# Mutational analysis of a minibinder against a Fusobacterium DeoR family regulator

The target is a DeoR family transcriptional regulator from Fusobacterium, or possibly one domain of it. Its site is largely helical, edged by loops and strands, and combines hydrophobic patches with several basic side chains. The binder is a 79-residue, three-helix miniprotein.

Target sequence: MNKEKEKQNKRFLVPSIVVETIKKDKSFFGFSENRLCNEILFKCFPFVINEEEGIFSDFALDMLENKEFTQFSLHVGNIERYLHLVISYNVGNEAEFLRKVFSLYSSLRPFLRERILFREKIYFLKRSWKDKTKLRISTPNGFEEGIIEDISIEASTEHLQIQVNKKRYYLANVII

Starting binder: MTTEEFFDKLIKIAIVLNVYAPYAPPEKRKKLLKKAKKKLEKLKEEVEEEMKKNPEDAAIDSIIAKIIDKYLKEIDEED

A model of the two together, with the target as the first chain:
């Protein structure tokens, strides 16, 4: 007996910019749309539930124009986490909550969105740079070994790059 | 203050600027932008001071300072 309760689809209205941001970011980061949406939810929700200024009142959401439907499925391992979140924080209207979380994500500049998604990787690579740690990274042309020579932001994308063996790679696209 | 703390503070200010302020009444919006500008200026000073104390972290901290400048420019262009 198979039930699809373990994979719960979430369908809700968002401003068009959210859809555009998700499409852009999934392509750049190499995520499936579903993986990206799960990441956004669980990394951004604390900013929604802990906000101090009443920023996400129901009235603020009524002023959003050009809304579109979007959807994603909770990853199986996240179904219980999500139910606990809804109950613990008395979320109430799930569609409004999800709209707030994803609108918050899309409102950030690319650098900050990258930092939210890759917090641990950024911290690790910053430490590796500081300590001159020899790293093995996976690139499209195979593995490279070397120390971090530079970490910088690319002005056009606002995404981080690292330099290893005089070659530059987007931080988000290397595998350590 | 750590680089991670700078990130967290910057994200909170950015939420005020890009999610909160656009939906606030005009007089409240002006106050929010003025406060956010002061917070960004103070945060930038703290980042720059930390860069002097800990040159080893300066590369990432300098990127934070650049993003702060972009937000400050956004506020000024609002006027």
């Amino acid at each position: 007996m198979n039930k699809e309760k373990e994979k719960q689809n979430k369908r809700f209205l968002v401003p068009s910019i959210v859809v555009e941001t998700i499409k852009k970011d999934k392509s750049f980061f190499g995520f499936s749309e579903n993986r990206l949406c799960n990441e956004i939810l669980f990394k951004c929700f604390p900013f929604v539930i802990n906000e101090e200024e009443g920023i996400f009142s129901d009235f603020a959401l009524d002023m959003l124009e050009n809304k579109e439907f979007t959807q994603f499925s909770l990853h199986v391992g996240n179904i219980e986490r999500y139910l606990h979140l809804v109950i613990s924080y008395n979320v109430g209207n799930e569609a409004e909550f999800l709209r707030k979380v994803f609108s918050l994500y899309s409102s950030l500049r690319p650098f900050l969105r990258e930092r939210i998604l890759f917090r641990e990787k950024i911290y690790f690579l910053k430490r590796s740079w500081k300590d001159k740690t020899k790293l093995r990274i996976s690139t499209p042309n195979g593995f490279e070994e070397g120390i971090i020579e530079d970490i910088s932001i690319e002005a056009s994308t606002e995404h981080l790059q690292i330099q290893v063996n005089k070659k530059r790679y987007y931080l988000a696209n290397v595998i350590i | 203050m750590t680089t991670e703390e700078f990130f967290d503070k910057l994200i909170k200010i950015a939420i005020v600027l890009n999610v909160y302020a656009p939906y606030a009444p005009p007089e409240k919006r002006k106050k929010l932008l003025k406060k956010a500008k002061k917070k960004l200026e103070k945060l930038k000073e703290e980042v720059e001071e930390e860069m002097k104390k800990n040159p080893e972290d300066a590369a990432i901290d300098s990127i934070i300072a650049k993003i702060i400048d972009k937000y400050l420019k956004e506020i000024d262009e609002e006027d």

All structures and effects here are computational, with each verdict resting on a predicted interface rather than an experiment. Each mutant is made from and compared with the baseline, the best design up to that point. Mutated positions always belong to the binder.

## N18→Y, I63→Q and I67→R

N18, in helix 1, hydrogen-bonds to the backbone of target S107. In helix 3, I63 lies against target F111, S152 and I153, and I67 also meets F111. The mutant is predicted to bind far worse and cannot be placed reliably. Polar groups probably suit the F111 patch poorly, although Y18 may contribute.

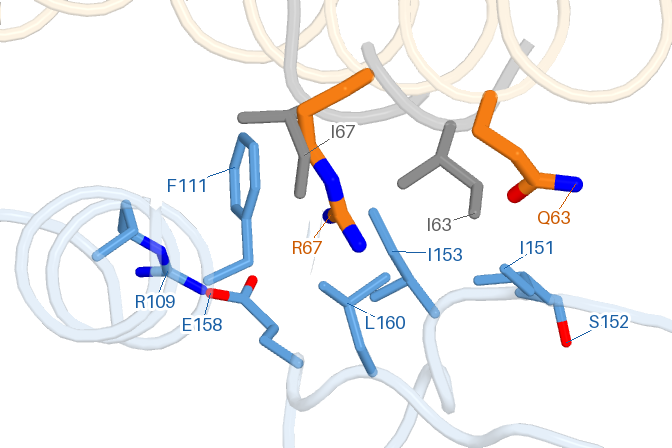
I63→Q and I67→R near target R109, F111, I153 and E158, with old side chains gray, new ones orange and target residues blue. Throughout, dashed lines are the polar contacts of just the one model drawn; the text follows the consensus of the predictions, so the two can differ.

## N18→H and Y20→I

This mutant replaces N18 differently, along with Y20, which rests on target I55. The pair is expected to reduce affinity sharply. H18 and I20 keep the same neighbors, but the hydrogen bond to target S107 disappears, and binder K70 no longer leans on target R109. These modest changes do not fully explain the drop.

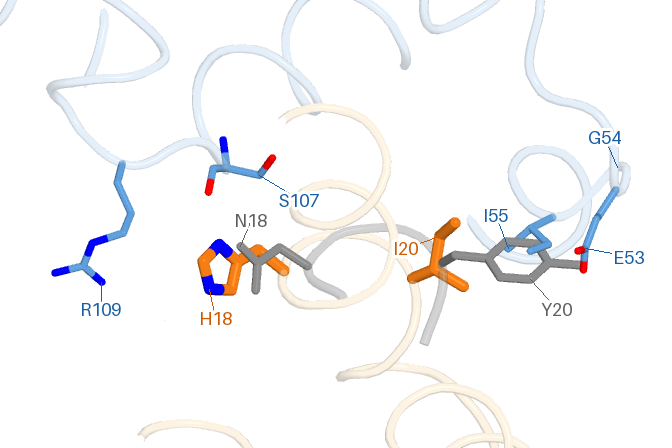
N18→H and Y20→I beside target I55, S107 and R109.

## F7→Q

The ring of F7, in helix 1, sits against target F111 and R115. Glutamine is predicted to weaken binding. Q7 hydrogen-bonds to R115 but leaves F111, and binder E4 loses its salt bridges to target R115 and R119. A polar bond seems a poor exchange for hydrophobic contact here.

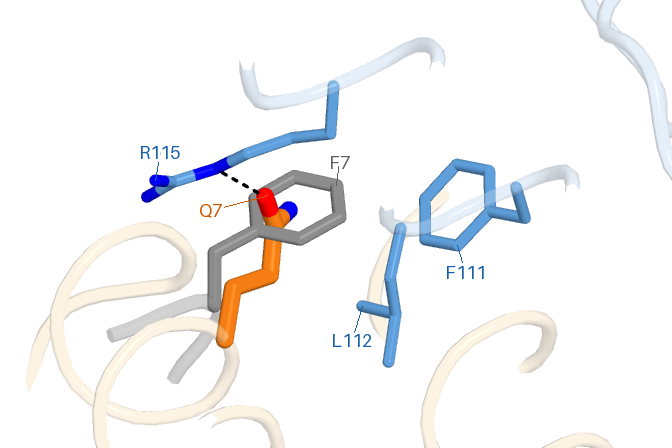
F7→Q with target F111, L112 and R115.

## E56→R and E74→R

E56, in a loop, forms a salt bridge with target K130, as E74 in helix 3 does with target R109. Reversing both charges is predicted to destabilize the complex severely. No dependable binding mode emerges, plausibly because the arginines face like charges.

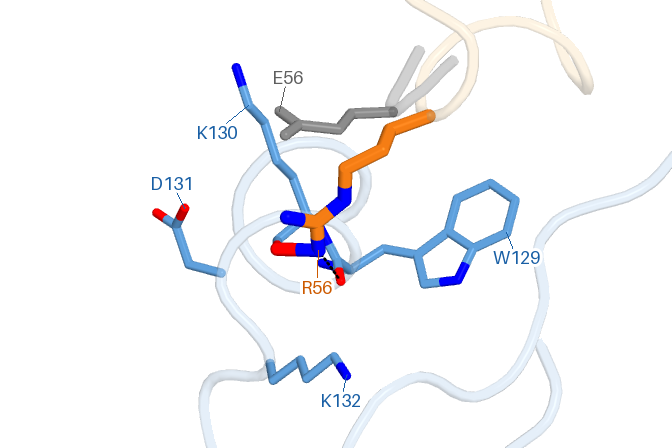
E56→R near target W129, K130 and D131.

## F7→Q and E74→D

Here the replacement of F7, the neighbor of target F111 and R115, accompanies a shortening of E74, the partner of target R109. The mutant is predicted to bind worse. Q7 touches F111 this time and again bonds to R115, while D74 scarcely reaches R109. Since F7→Q is unfavorable alone, the aspartate need not be responsible.

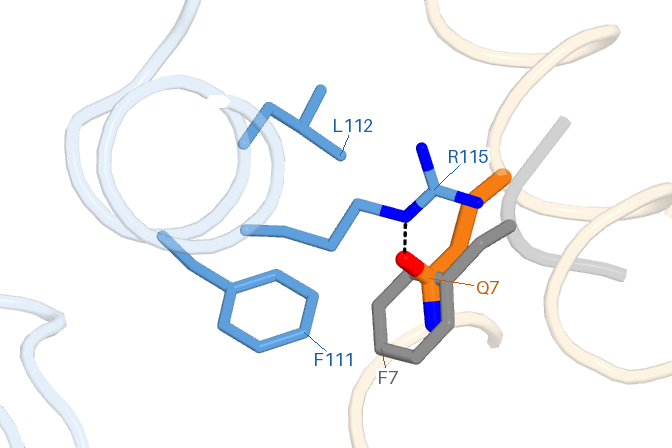
F7→Q beside target F111, L112 and R115.

## A14→V and E74→D

A14, in helix 1, only grazes target L108 and L112, while E74 pairs with target R109. Together the mutations are expected to reduce affinity. V14 now presses on L108, D74 keeps the salt bridge, and binder K28 gains one with target D58. The contacts offer no clear explanation, though the branched valine may crowd the interface.

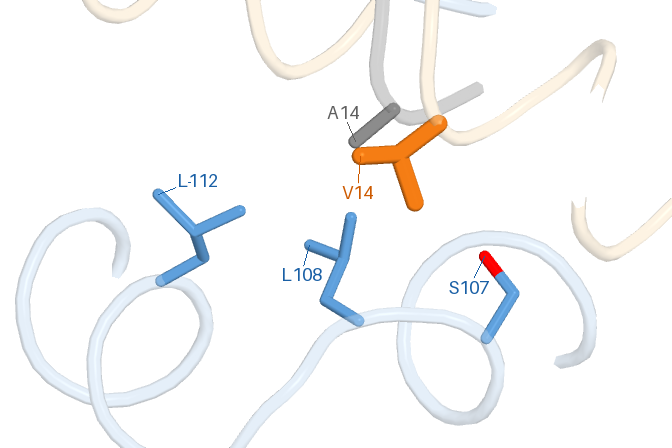
A14→V facing target S107, L108 and L112.

## I60→P

I60, early in helix 3, contacts target K126 and I151. Proline is predicted to weaken binding greatly. P60 retains only K126, and binder I63 slips off target S152. Lacking a backbone NH, proline probably distorts the helix as well as covering less surface.

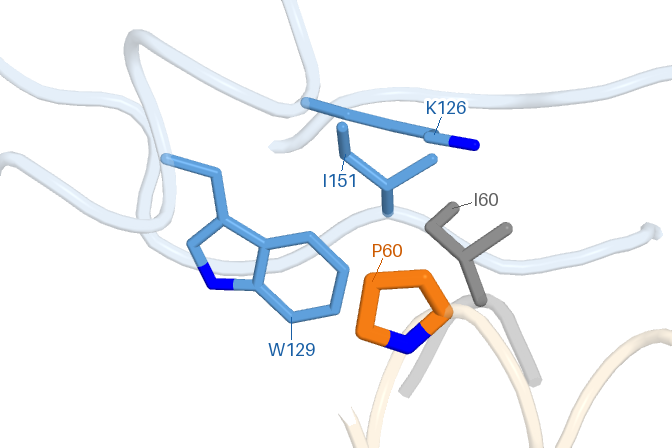
I60→P among target K126, W129 and I151.

## E4→Q, I11→E and I67→Q

E4 forms salt bridges with target R115 and R119, I11 nestles among target F47, L112 and I116, and I67 meets target F111. A large loss of affinity is predicted, and the binder's position becomes uncertain. Burying a glutamate at position 11 is a likely cost, but the three effects cannot be separated.

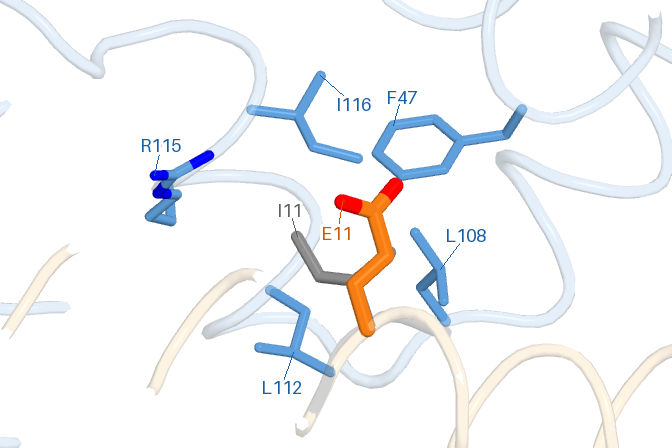
I11→E, superposed on the baseline pose, among target F47, L108, L112, R115 and I116.

## D57→R

Loop residue D57 lies against target K126 and forms a salt bridge with target K130. This single mutation is predicted to destabilize the complex drastically, leaving no reliable arrangement of the two chains. Repulsion between arginine and the lysines is the simplest reading.

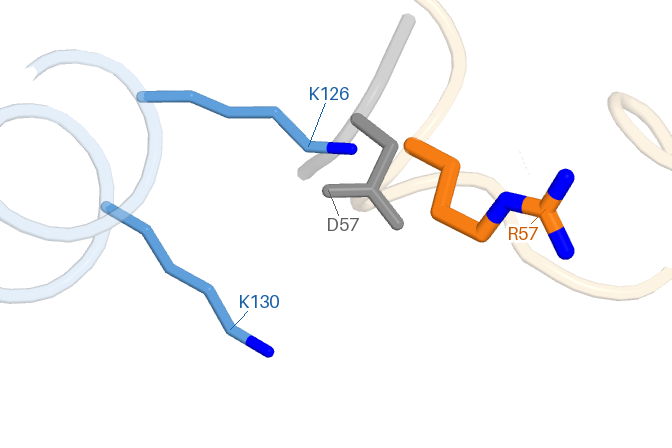
D57→R next to target K126 and K130.

## F7→L and N18→D

F7 contacts target F111 and R115, and N18 bonds to the backbone of target S107. This combination is expected to enhance affinity, and it becomes the baseline. L7 preserves both contacts, D18 brushes target S107, L108 and R109, and binder D8 replaces E4 as the partner of target R119. Leucine keeps position 7 hydrophobic, and aspartate may benefit from the nearby R109, but neither is tested alone.

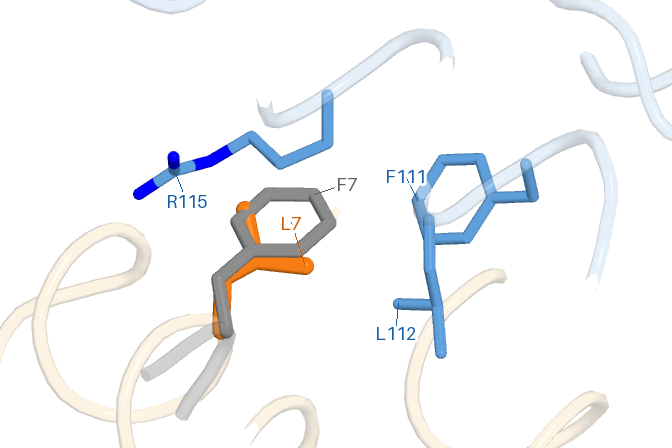
F7→L against target F111, L112 and R115.

## I67→V and K70→R

I67 touches target F111. Its helix 3 neighbor K70 forms a salt bridge with target E158 while lying against the like-charged target R109. These conservative changes are predicted to weaken binding. V67 still meets F111 and R70 still pairs with E158, but the contact with R109 is lost. Slightly looser packing may be the cause.

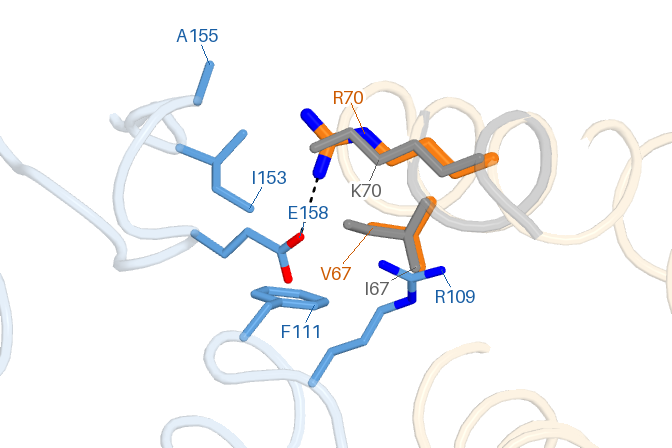
I67→V and K70→R near target R109, F111, I153 and E158.

## I11→L, Y20→M and I60→L

In the current baseline, I11 touches target F47 and I116, Y20 target F56, and I60 target K126. The mutant is predicted to bind better, so all three mutations are carried forward. L11 adds target L108 and L112, M20 shifts to target I55, and L60 stays on K126. Fuller hydrophobic packing around position 11 could explain the gain, though the credit belongs to the set.

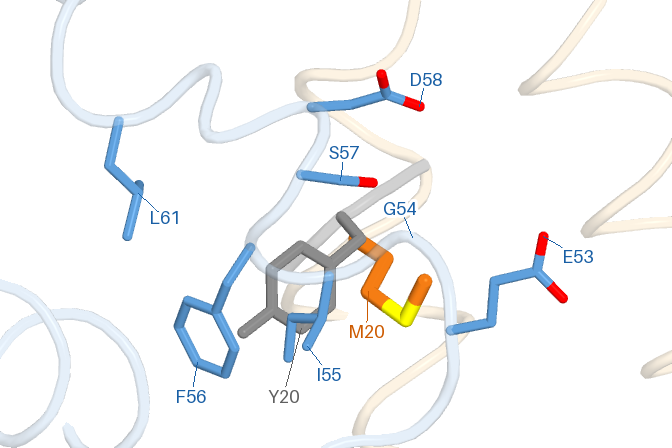
Y20→M near target I55, F56 and L61.

## K70→E

K70 lies between its salt-bridge partner, target E158, and the positive target R109. Reversing its charge is expected to reduce affinity. E70 pairs with R109 but now faces a like charge in E158. The exchange may fall short because binder E74 already offers R109 an acid.

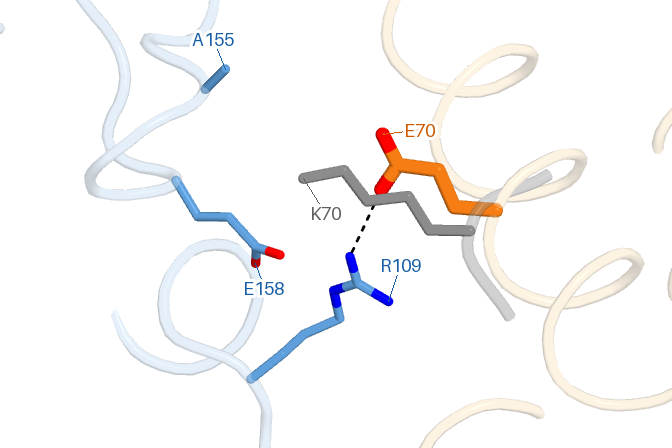
K70→E with target R109, A155 and E158.

## A14→G

A14 makes only glancing contact with target L108 and L112. Removing its methyl group is predicted to stabilize the complex, and G14 joins the baseline. Glycine itself touches little, but binder D18 gains a salt bridge with target R109, L7 reaches target Y123, and L11 trades target L108 for R115. Less bulk may let helix 1 settle more closely, consistent with the earlier V14 mutant.

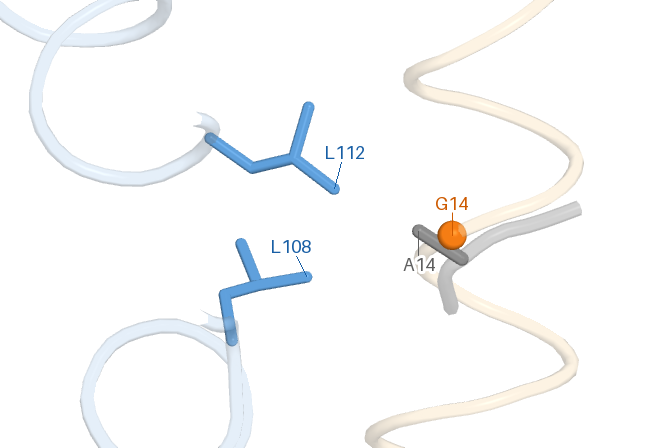
A14→G opposite target L108 and L112.

## L32→E

L32, in helix 2, just skims target I55. Glutamate is predicted to leave binding essentially unchanged, and the baseline stands. E32 has no persistent target contact, suggesting that this position is peripheral.

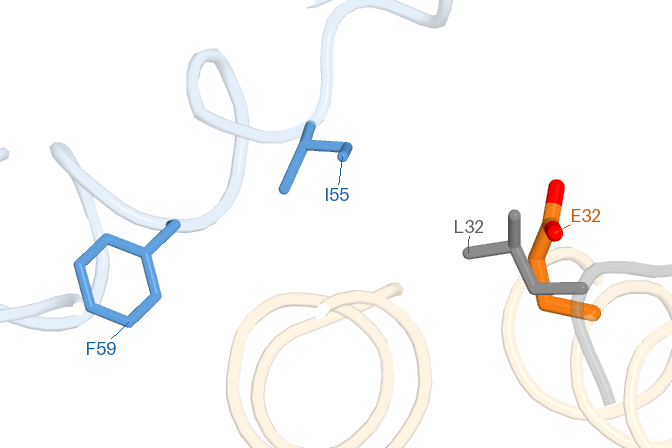
L32→E near target I55 and F59.

## M20→W

M20 rests on target I55. With tryptophan, expected affinity stays about the same, so methionine is retained. W20 extends to target E51 and L104, while binder L11 loses target R115. There appears to be room for the larger ring but no net benefit.

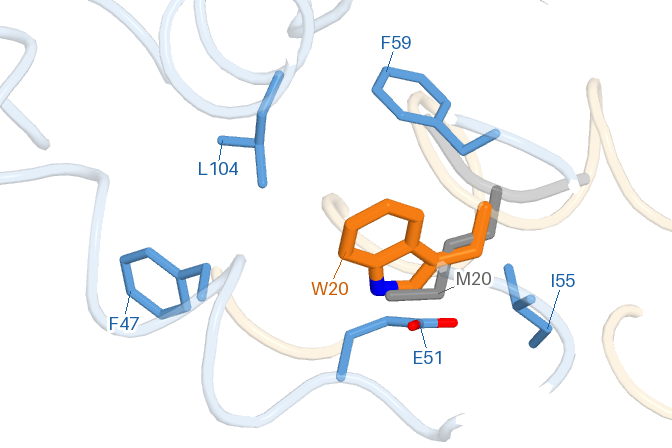
M20→W among target F47, E51, I55 and L104.

## The best design and what the target favors

The best design carries F7→L, I11→L, A14→G, N18→D, Y20→M and I60→L. It has a confidently modelled interface and is predicted to bind far better than the starting binder.

Final binder: MTTEEFLDKLLKIGIVLDVMAPYAPPEKRKKLLKKAKKKLEKLKEEVEEEMKKNPEDAALDSIIAKIIDKYLKEIDEED

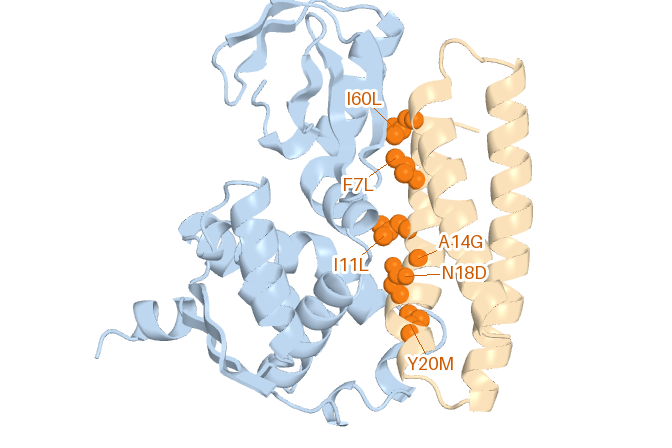
The final complex, with the target pale blue, the binder pale orange and side chains that differ from the start as orange spheres.

The predictions favor a hydrophobic center contributed by helices 1 and 3. Binder L7, I63 and I67 cover target F111, with I63 extending to the strand around target I153. Binder L11 sits among target F47, L112 and I116, and L60 rests on target K126. Position 14 does best with glycine, whereas position 20 accepts methionine or tryptophan against target I55.

Around this center, the models favor acids opposite the target's basic residues: binder D57 against K126 and K130, D8 against R115, and D18 and E74 against R109. Binder position 70 does best as lysine, paired with target E158.

The clearest things to avoid, on these predictions, are arginine at binder position 57, proline at 60, glutamine at 7 and glutamate at 70. Mutants with combined changes also argue, less directly, against polar residues at 11, 63 and 67, added bulk at 14, and positive charge at 56 and 74.